# A Nanobody Against a Nocardioides Phosphopantetheinyl Transferase

A surface that mixes hydrocarbon with charge poses a double problem: a binder must cover the nonpolar groups while finding partners for the polar groups it takes out of water. The site considered here, on a 4'-phosphopantetheinyl transferase superfamily protein from Nocardioides, presented a helix bearing both hydrophobic and acidic side chains, flanked by loops with charges of their own.

Target sequence: MSLPLRELAHALLREELGARSVGRLCPRCGSAAHGRPYAVGATARVSISYATDLVAVAWAEGPVGIDVEDVGPPVDGRPRAEFSVAEALFKAGAEVPVAPLPLPPAYVGAVAGEQVSWRLAGLGARAGRSR

Starting nanobody (VHH): QVQLVESGGGLVQPGGSLRLSCVASGFTYNPGILEIMGWFRQAPGKEREGLSRIGGPSVPYTSYSDSVKGRFTISRDNAKNTVYLQMNSLKPEDTAVYYCARFDYNIVTLTVRLYWGQGTQVTVSS

In silico complex, binder last:
């Protein structure tokens, strides 16, 4: 079995950013026990999102958010991509560009950020990279 | 002219509850716009933190950050153009200015507009 998705995500961020580790940072109290992902030893902000057998990571100098989700049953007829757009924008919390992610049919996703970079990993992914 | 107005903040003891309201006005319905409403908070010297979001009036879907999941509930009343944040089991670390936000995502141009309310202070202290 492959590494847990969390470990894959952390490895990607260490490789891409030269980070010493990936932890958490609570923006209110500074705790490392909870909060948003934080790349120790790098200046970029990061965002991570998990779906079944897929993890996505994103980074940018400024506000950034990424979301990936499993495609659910088509019972309501609504585009499920709106959930991912909403979640990515919510994580970024800023007026930044947002775009759908090019994902296999089992997933939907979006990424938000200025000059944002992203990667995918896991059993349900082909390695991907934005420009 | 568009506007978001928060209310319901104040001083509360640890373990207490508050309900915040956000009244939206001046927004015109546009089927090409994906509307997302949400709540953020910011303590002095800290980054603004997203707490919860709710989708548009027709297909409400909700999400929560881990820091508030299980304690806070977002909801909306479409007739009043109002979004609520019910905050239970409040802790001193919940002390912050709470902001209502609206993201209008144009699904044709793939662009976003972000509107903020002026904020309402919540203080949790014994």
């Amino acid at each position: 079995m492959s590494l847990p998705l969390r470990e894959l995500a952390h490895a990607l961020l260490r490789e891409e950013l030269g980070a010493r580790s990936v932890g958490r940072l609570c923006p209110r109290c500074g705790s490392a026990a909870h909060g948003r992902p934080y790349a120790v030893g790098a200046t970029a902000r990061v965002s991570i999102s998990y779906a079944t057998d897929l993890v996505a990571v994103a980074w940018a100098e400024g506000p950034v958010g990424i979301d990936v989700e499993d495609v659910g049953p088509p019972v309501d007829g609504r585009p499920r991509a709106e959930f991912s757009v909403a979640e990515a924008l919510f994580k970024a919390g800023a007026e930044v560009p947002v775009a759908p992610l090019p994902l296999p049919p089992a997933y939907v996703g979006a990424v938000a950020g200025e000059q944002v970079s992203w990667r995918l990993a896991g059993l349900g992914a082909r390695a991907g990279r934005s420009r | 002219q568009v506007q978001l107005v928060e209310s319901g903040g104040g001083l509360v003891q640890p373990g207490g509850s508050l309900r915040l309201s956000c009244v939206a006005s001046g927004f015109t319905y546009n089927p090409g716009i994906l509307e997302i409403m949400g709540w953020f908070r910011q303590a002095p010297g800290k980054e603004r933190e997203g707490l919860s979001r709710i989708g548009g009036p027709s297909v409400p879907y909700t999400s929560y950050s881990d820091s508030v999941k299980g304690r806070f509930t977002i909801s909306r009343d479409n007739a009043k153009n109002t979004v609520y944040l019910q905050m239970n089991s409040l802790k001193p670390e919940d002390t912050a200015v709470y902001y209502c936000a609206r993201f209008d995502y144009n699904i044709v141009t793939l662009t976003v507009r972000l509107y903020w309310g002026q904020g309402t202070q919540v203080t949790v202290s014994s």

All structures and binding effects described here were computed, and none was measured. Residues are numbered sequentially along each chain, without an antibody numbering scheme.

In the starting model, the binder's CDR3 lay against target residues from V85 to V98. CDR1 touched target E82, V85 and A86, while CDR2 met F83, E87 and F90, and the framework supplied further contacts. Each variant was made from the running best and compared with it.

## V112Y

The predicted effect of V112Y on binding was strongly detrimental. In CDR3, V112 had rested against target L89 and E95, but with tyrosine there the binder could not be placed reliably. The phenol ring may have been too large for the space that valine occupied. The starting design remained the running best.

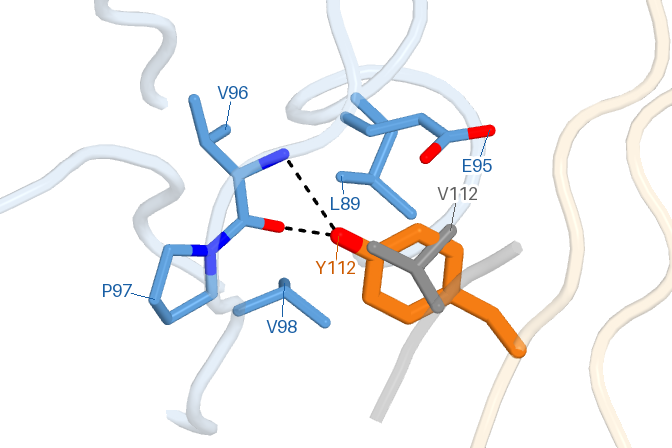
V112Y is shown with the old side chain in gray, the new one in orange, and target L89, E95, V96, P97 and V98 in blue. These views use one predicted model apiece and draw its polar contacts as dashes; a bond that most other predictions lack is treated as absent in the text.

## P60S

P60S probably improved binding, according to the model. The CDR2 proline had made no consistent contact, whereas serine hydrogen-bonded to target D76, including through the backbone. Replacing proline frees a backbone NH, and serine adds a hydroxyl, both plausible partners for an aspartate. The mutation was carried forward.

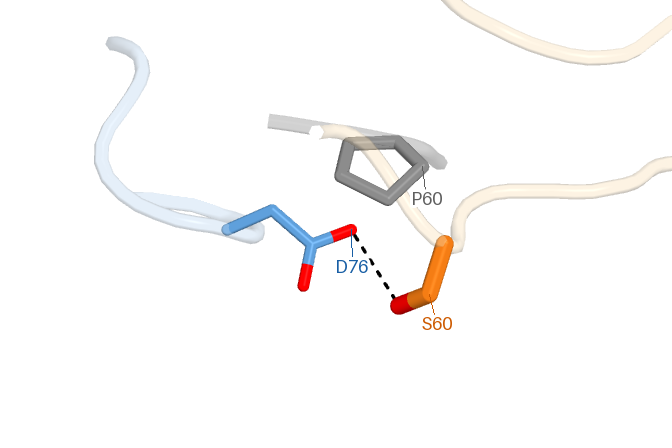
P60S is shown beside target D76.

## L114I

With L114I, the binder was predicted to hold the target about as before. Either isomer at this CDR3 position lay against target A94 and E95 and made a backbone hydrogen bond to E95, which suggested that the position of the branch mattered little. A new contact between framework K46 and target H34 brought no evident benefit, and leucine was retained.

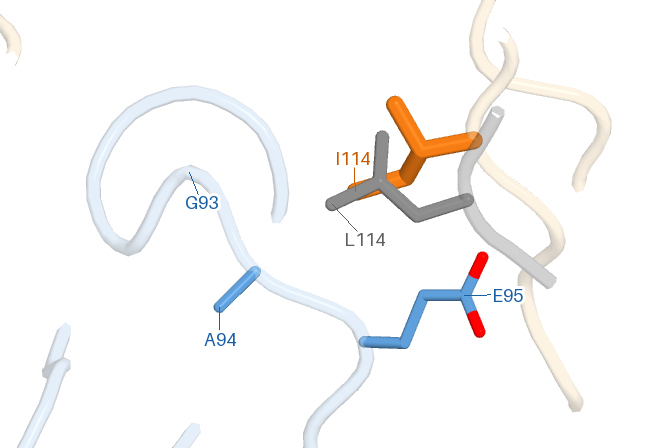
L114I is shown with target G93, A94 and E95.

## Y105R

The computed effect of Y105R was severely unfavorable. The CDR3 tyrosine had covered target V85, L89 and V98, and no dependable binding geometry emerged with arginine. These aliphatic residues presumably suited an aromatic ring but could not repay the cost of stripping water from a guanidinium group. Tyrosine stayed.

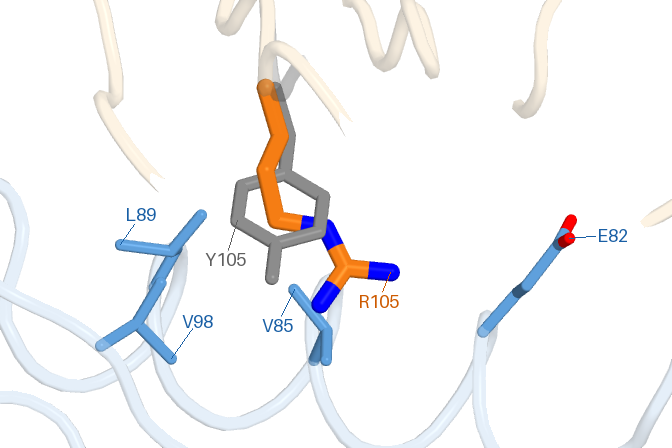
The Y105R variant is laid onto the earlier design's pose, near target E82, V85, L89 and V98.

## V112F

V112F was expected to impair binding greatly. Valine's fit against target L89 and E95 again gave way to a complex of uncertain arrangement. Because phenylalanine lacks tyrosine's hydroxyl, bulk was the likelier difficulty for both aromatic residues. The variant was set aside.

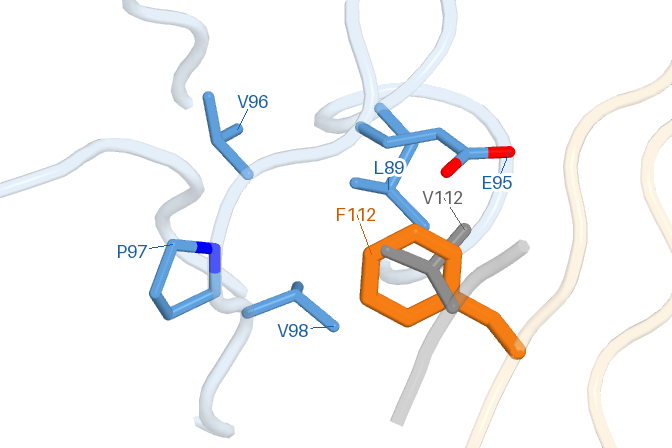
V112F is shown with target L89 and the stretch from E95 to V98.

## V59G

Once V59G was introduced, the modelled binder bound more tightly. This CDR2 position gave up its packing against target F83, and glycine only grazed D76, but its neighbors changed their contacts. Binder P57 came against D76, and S58 gained a backbone hydrogen bond to that aspartate as S60 lost one. In CDR1, P31 gained a backbone hydrogen bond to target R78.

Glycine's conformational freedom may have let CDR2 settle around D76, outweighing the lost hydrophobic contact. V59G/P60S became the running best.

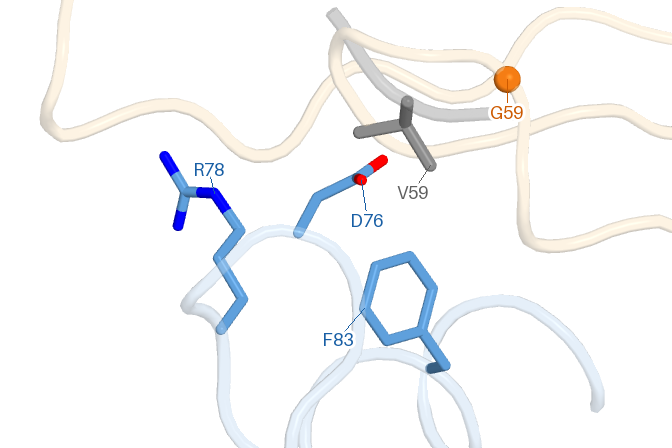
V59G is shown with target D76, R78 and F83.

## P57N

The predicted effect of P57N was neutral. Proline's packing against target D76 was exchanged for a backbone hydrogen bond to the same residue, apparently an even trade for CDR2. Proline was kept.

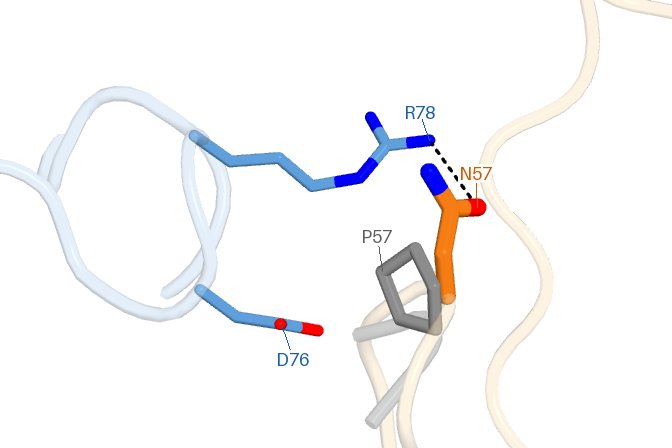
P57N is shown near target D76 and R78.

## R113K

R113K made little or no difference to computed binding. Both residues formed a salt bridge from CDR3 to target E95, so either cationic group seemed adequate. The running best was unchanged.

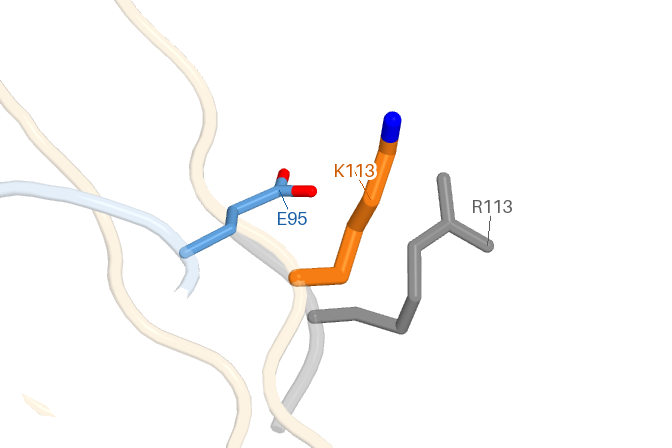
R113K is shown beside target E95.

## S58H

Carrying S58H, the binder was expected to bind much as it had. Histidine preserved this CDR2 position's hydrogen bonding to target D76 and added packing against it. Binder G59 and S60 also gained backbone hydrogen bonds to D76, while P31 lost its bond to target R78. The added contacts did not translate into an advantage, and serine remained.

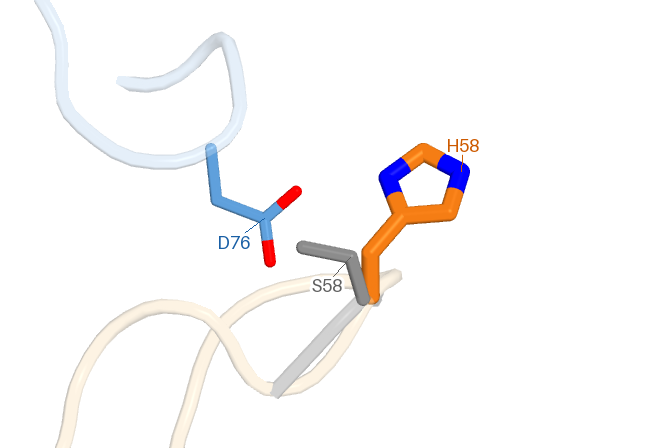
S58H is shown next to target D76.

## L34R

The modelled effect of L34R was favorable. In CDR1, leucine had touched target E82 and F83. Arginine lay along R78 and E82 instead, forming a salt bridge with the glutamate. Binder P57 also reached target R78, and G59 and S60 gained backbone hydrogen bonds to D76, although P31 lost its bond to R78.

Arginine combines a hydrocarbon stem with a charged tip, and its attraction to E82 plausibly outweighed repulsion from R78. Similar backbone changes had accompanied the neutral S58H, which pointed toward the salt bridge as the useful difference. L34R joined the running best.

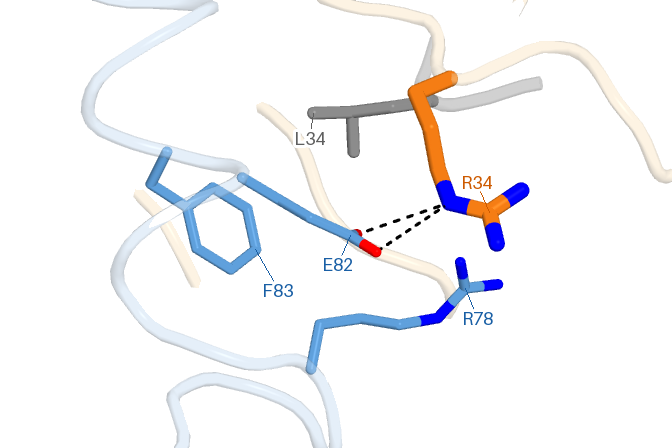
L34R is shown with target R78, E82 and F83.

## G56R

G56R probably impaired binding, by the model's estimate. The CDR2 glycine had only brushed target D76 and F83, and arginine found no lasting partner. Binder G59 and S60 lost their backbone hydrogen bonds to D76, and S60 its packing as well, suggesting that the large side chain disturbed the loop. The mutation was dropped.

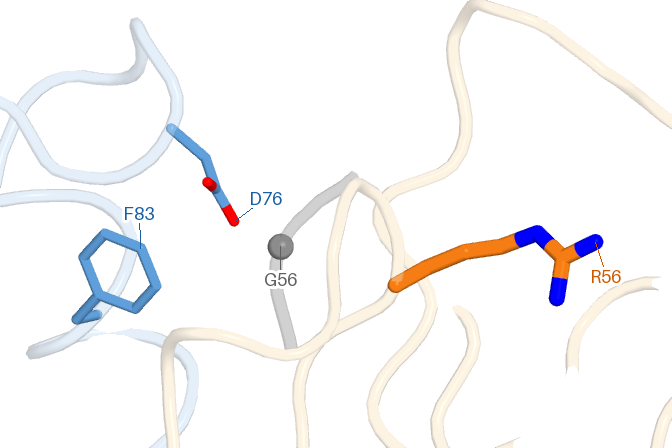
G56R is shown near target D76 and F83.

## V112K

With V112K in place, the binder was predicted to bind far more loosely. Lysine might in principle have paired with target E95, but no credible placement of the binder resulted. Like the aromatic residues, it extends farther than valine, consistent with a space beside target L89 and E95 that suited a compact nonpolar group. Valine was retained.

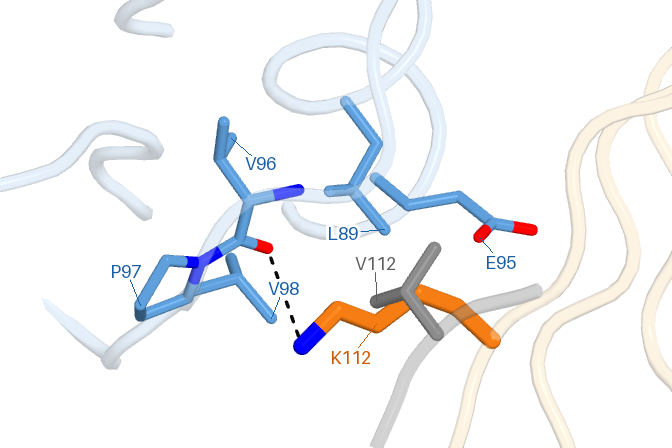
V112K is shown with target L89, E95, V96, P97 and V98.

## Y61K

The computed effect of Y61K was detrimental. The CDR2 tyrosine had contacted target V75, F83 and E87 while hydrogen-bonding to E87. Of these, lysine kept only F83, and it brought a positive charge near target R80. Binder G59 and S60 lost their backbone bonds to D76, and framework E49 left target H34, although binder R53 gained contact with A86. Lysine apparently could not replace the combination of a broad ring and a hydroxyl, and the variant was discarded.

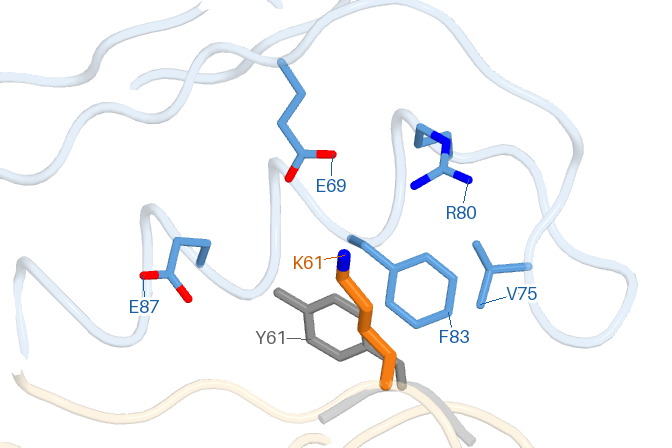
Y61K is shown among target E69, V75, R80, F83 and E87.

## S60N

S60N was predicted to leave binding essentially unchanged. Asparagine kept serine's packing and backbone hydrogen bond with target D76 and added another hydrogen bond. Both residues have the backbone NH that proline lacks, which may have mattered more than the choice of polar side chain. Serine stayed.

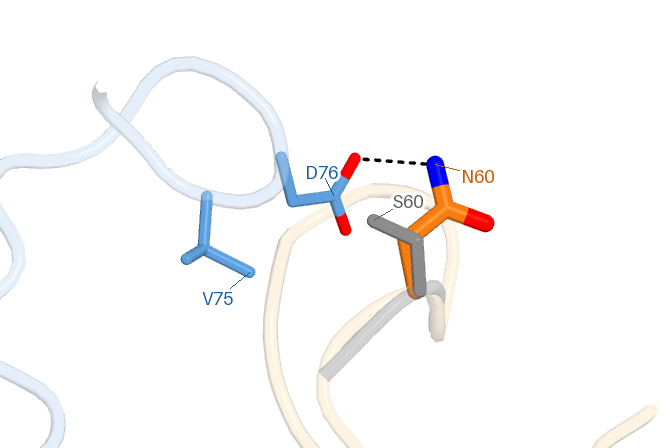
S60N is shown with target V75 and D76.

## F103S

After F103S, the modelled binder held the target much more weakly. The CDR3 phenylalanine had lain across target L89, F90 and G93, whereas serine scarcely reached A86, L89 and F90. Removing the ring probably left a hydrophobic patch poorly covered, and a new contact between binder I36 and target F90 did not compensate. Phenylalanine was kept.

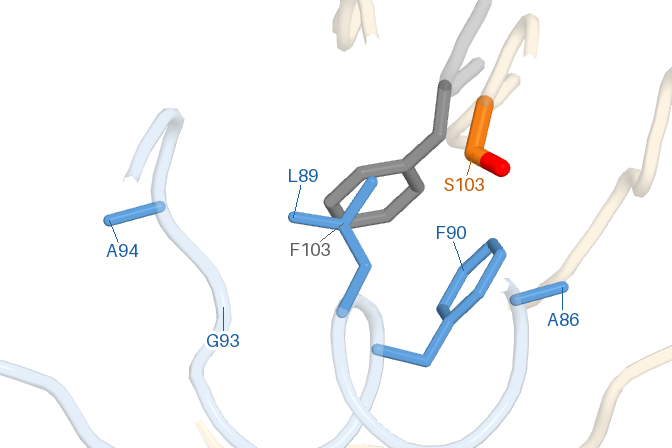
F103S is shown with target A86, L89, F90, G93 and A94.

## G59A

The expected effect of G59A was unfavorable. Glycine's backbone hydrogen bond to target D76 gave way to a marginal contact, while binder S60 lost its packing against D76 and Y61 its packing against target E87. With both alanine and valine inferior to glycine, the loop seemed to favor a conformation that even a methyl group hindered. Glycine remained.

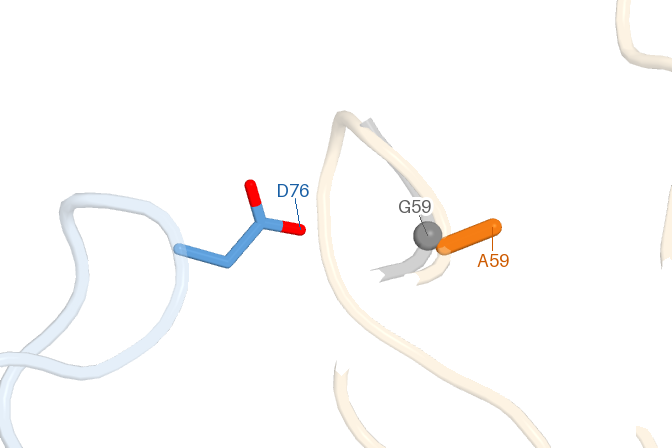
G59A is shown beside target D76.

## L34R/V59G/P60S

The best design overall carried L34R/V59G/P60S and was predicted to bind far better than the start, with a confidently modelled interface.

Final sequence: QVQLVESGGGLVQPGGSLRLSCVASGFTYNPGIREIMGWFRQAPGKEREGLSRIGGPSGSYTSYSDSVKGRFTISRDNAKNTVYLQMNSLKPEDTAVYYCARFDYNIVTLTVRLYWGQGTQVTVSS

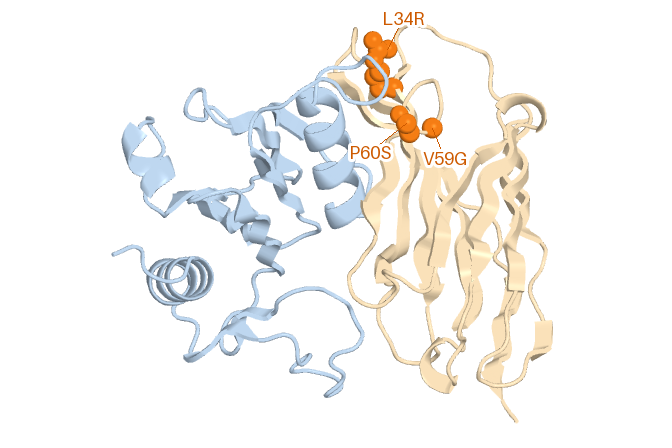
The whole final complex is shown with the target in pale blue, the binder in pale orange, and the side chains that differ from the start as orange spheres.

## What the target asked of a binder

The predictions favored a nonpolar CDR3 surface over the target patch around L89, with aromatic rings at binder positions 103 and 105 and a compact valine at 112. Leucine or isoleucine served at 114, and arginine or lysine at 113.

Around that patch, they favored partners for the target's acidic residues: arginine at 34 for E82, and tyrosine at 61 for E87 and the adjacent hydrophobic surface. Binder R53 and S63 also engaged E87, but were never varied. Target D76 was best met by the CDR2 backbone, with glycine at 59 and serine or asparagine at 60, while positions 57 and 58 tolerated the replacements tried.

The changes most to be avoided, by prediction, were a larger residue at 112, arginine at 105 and serine at 103. Smaller penalties followed lysine at 61, arginine at 56, proline at 60, and alanine or valine at 59.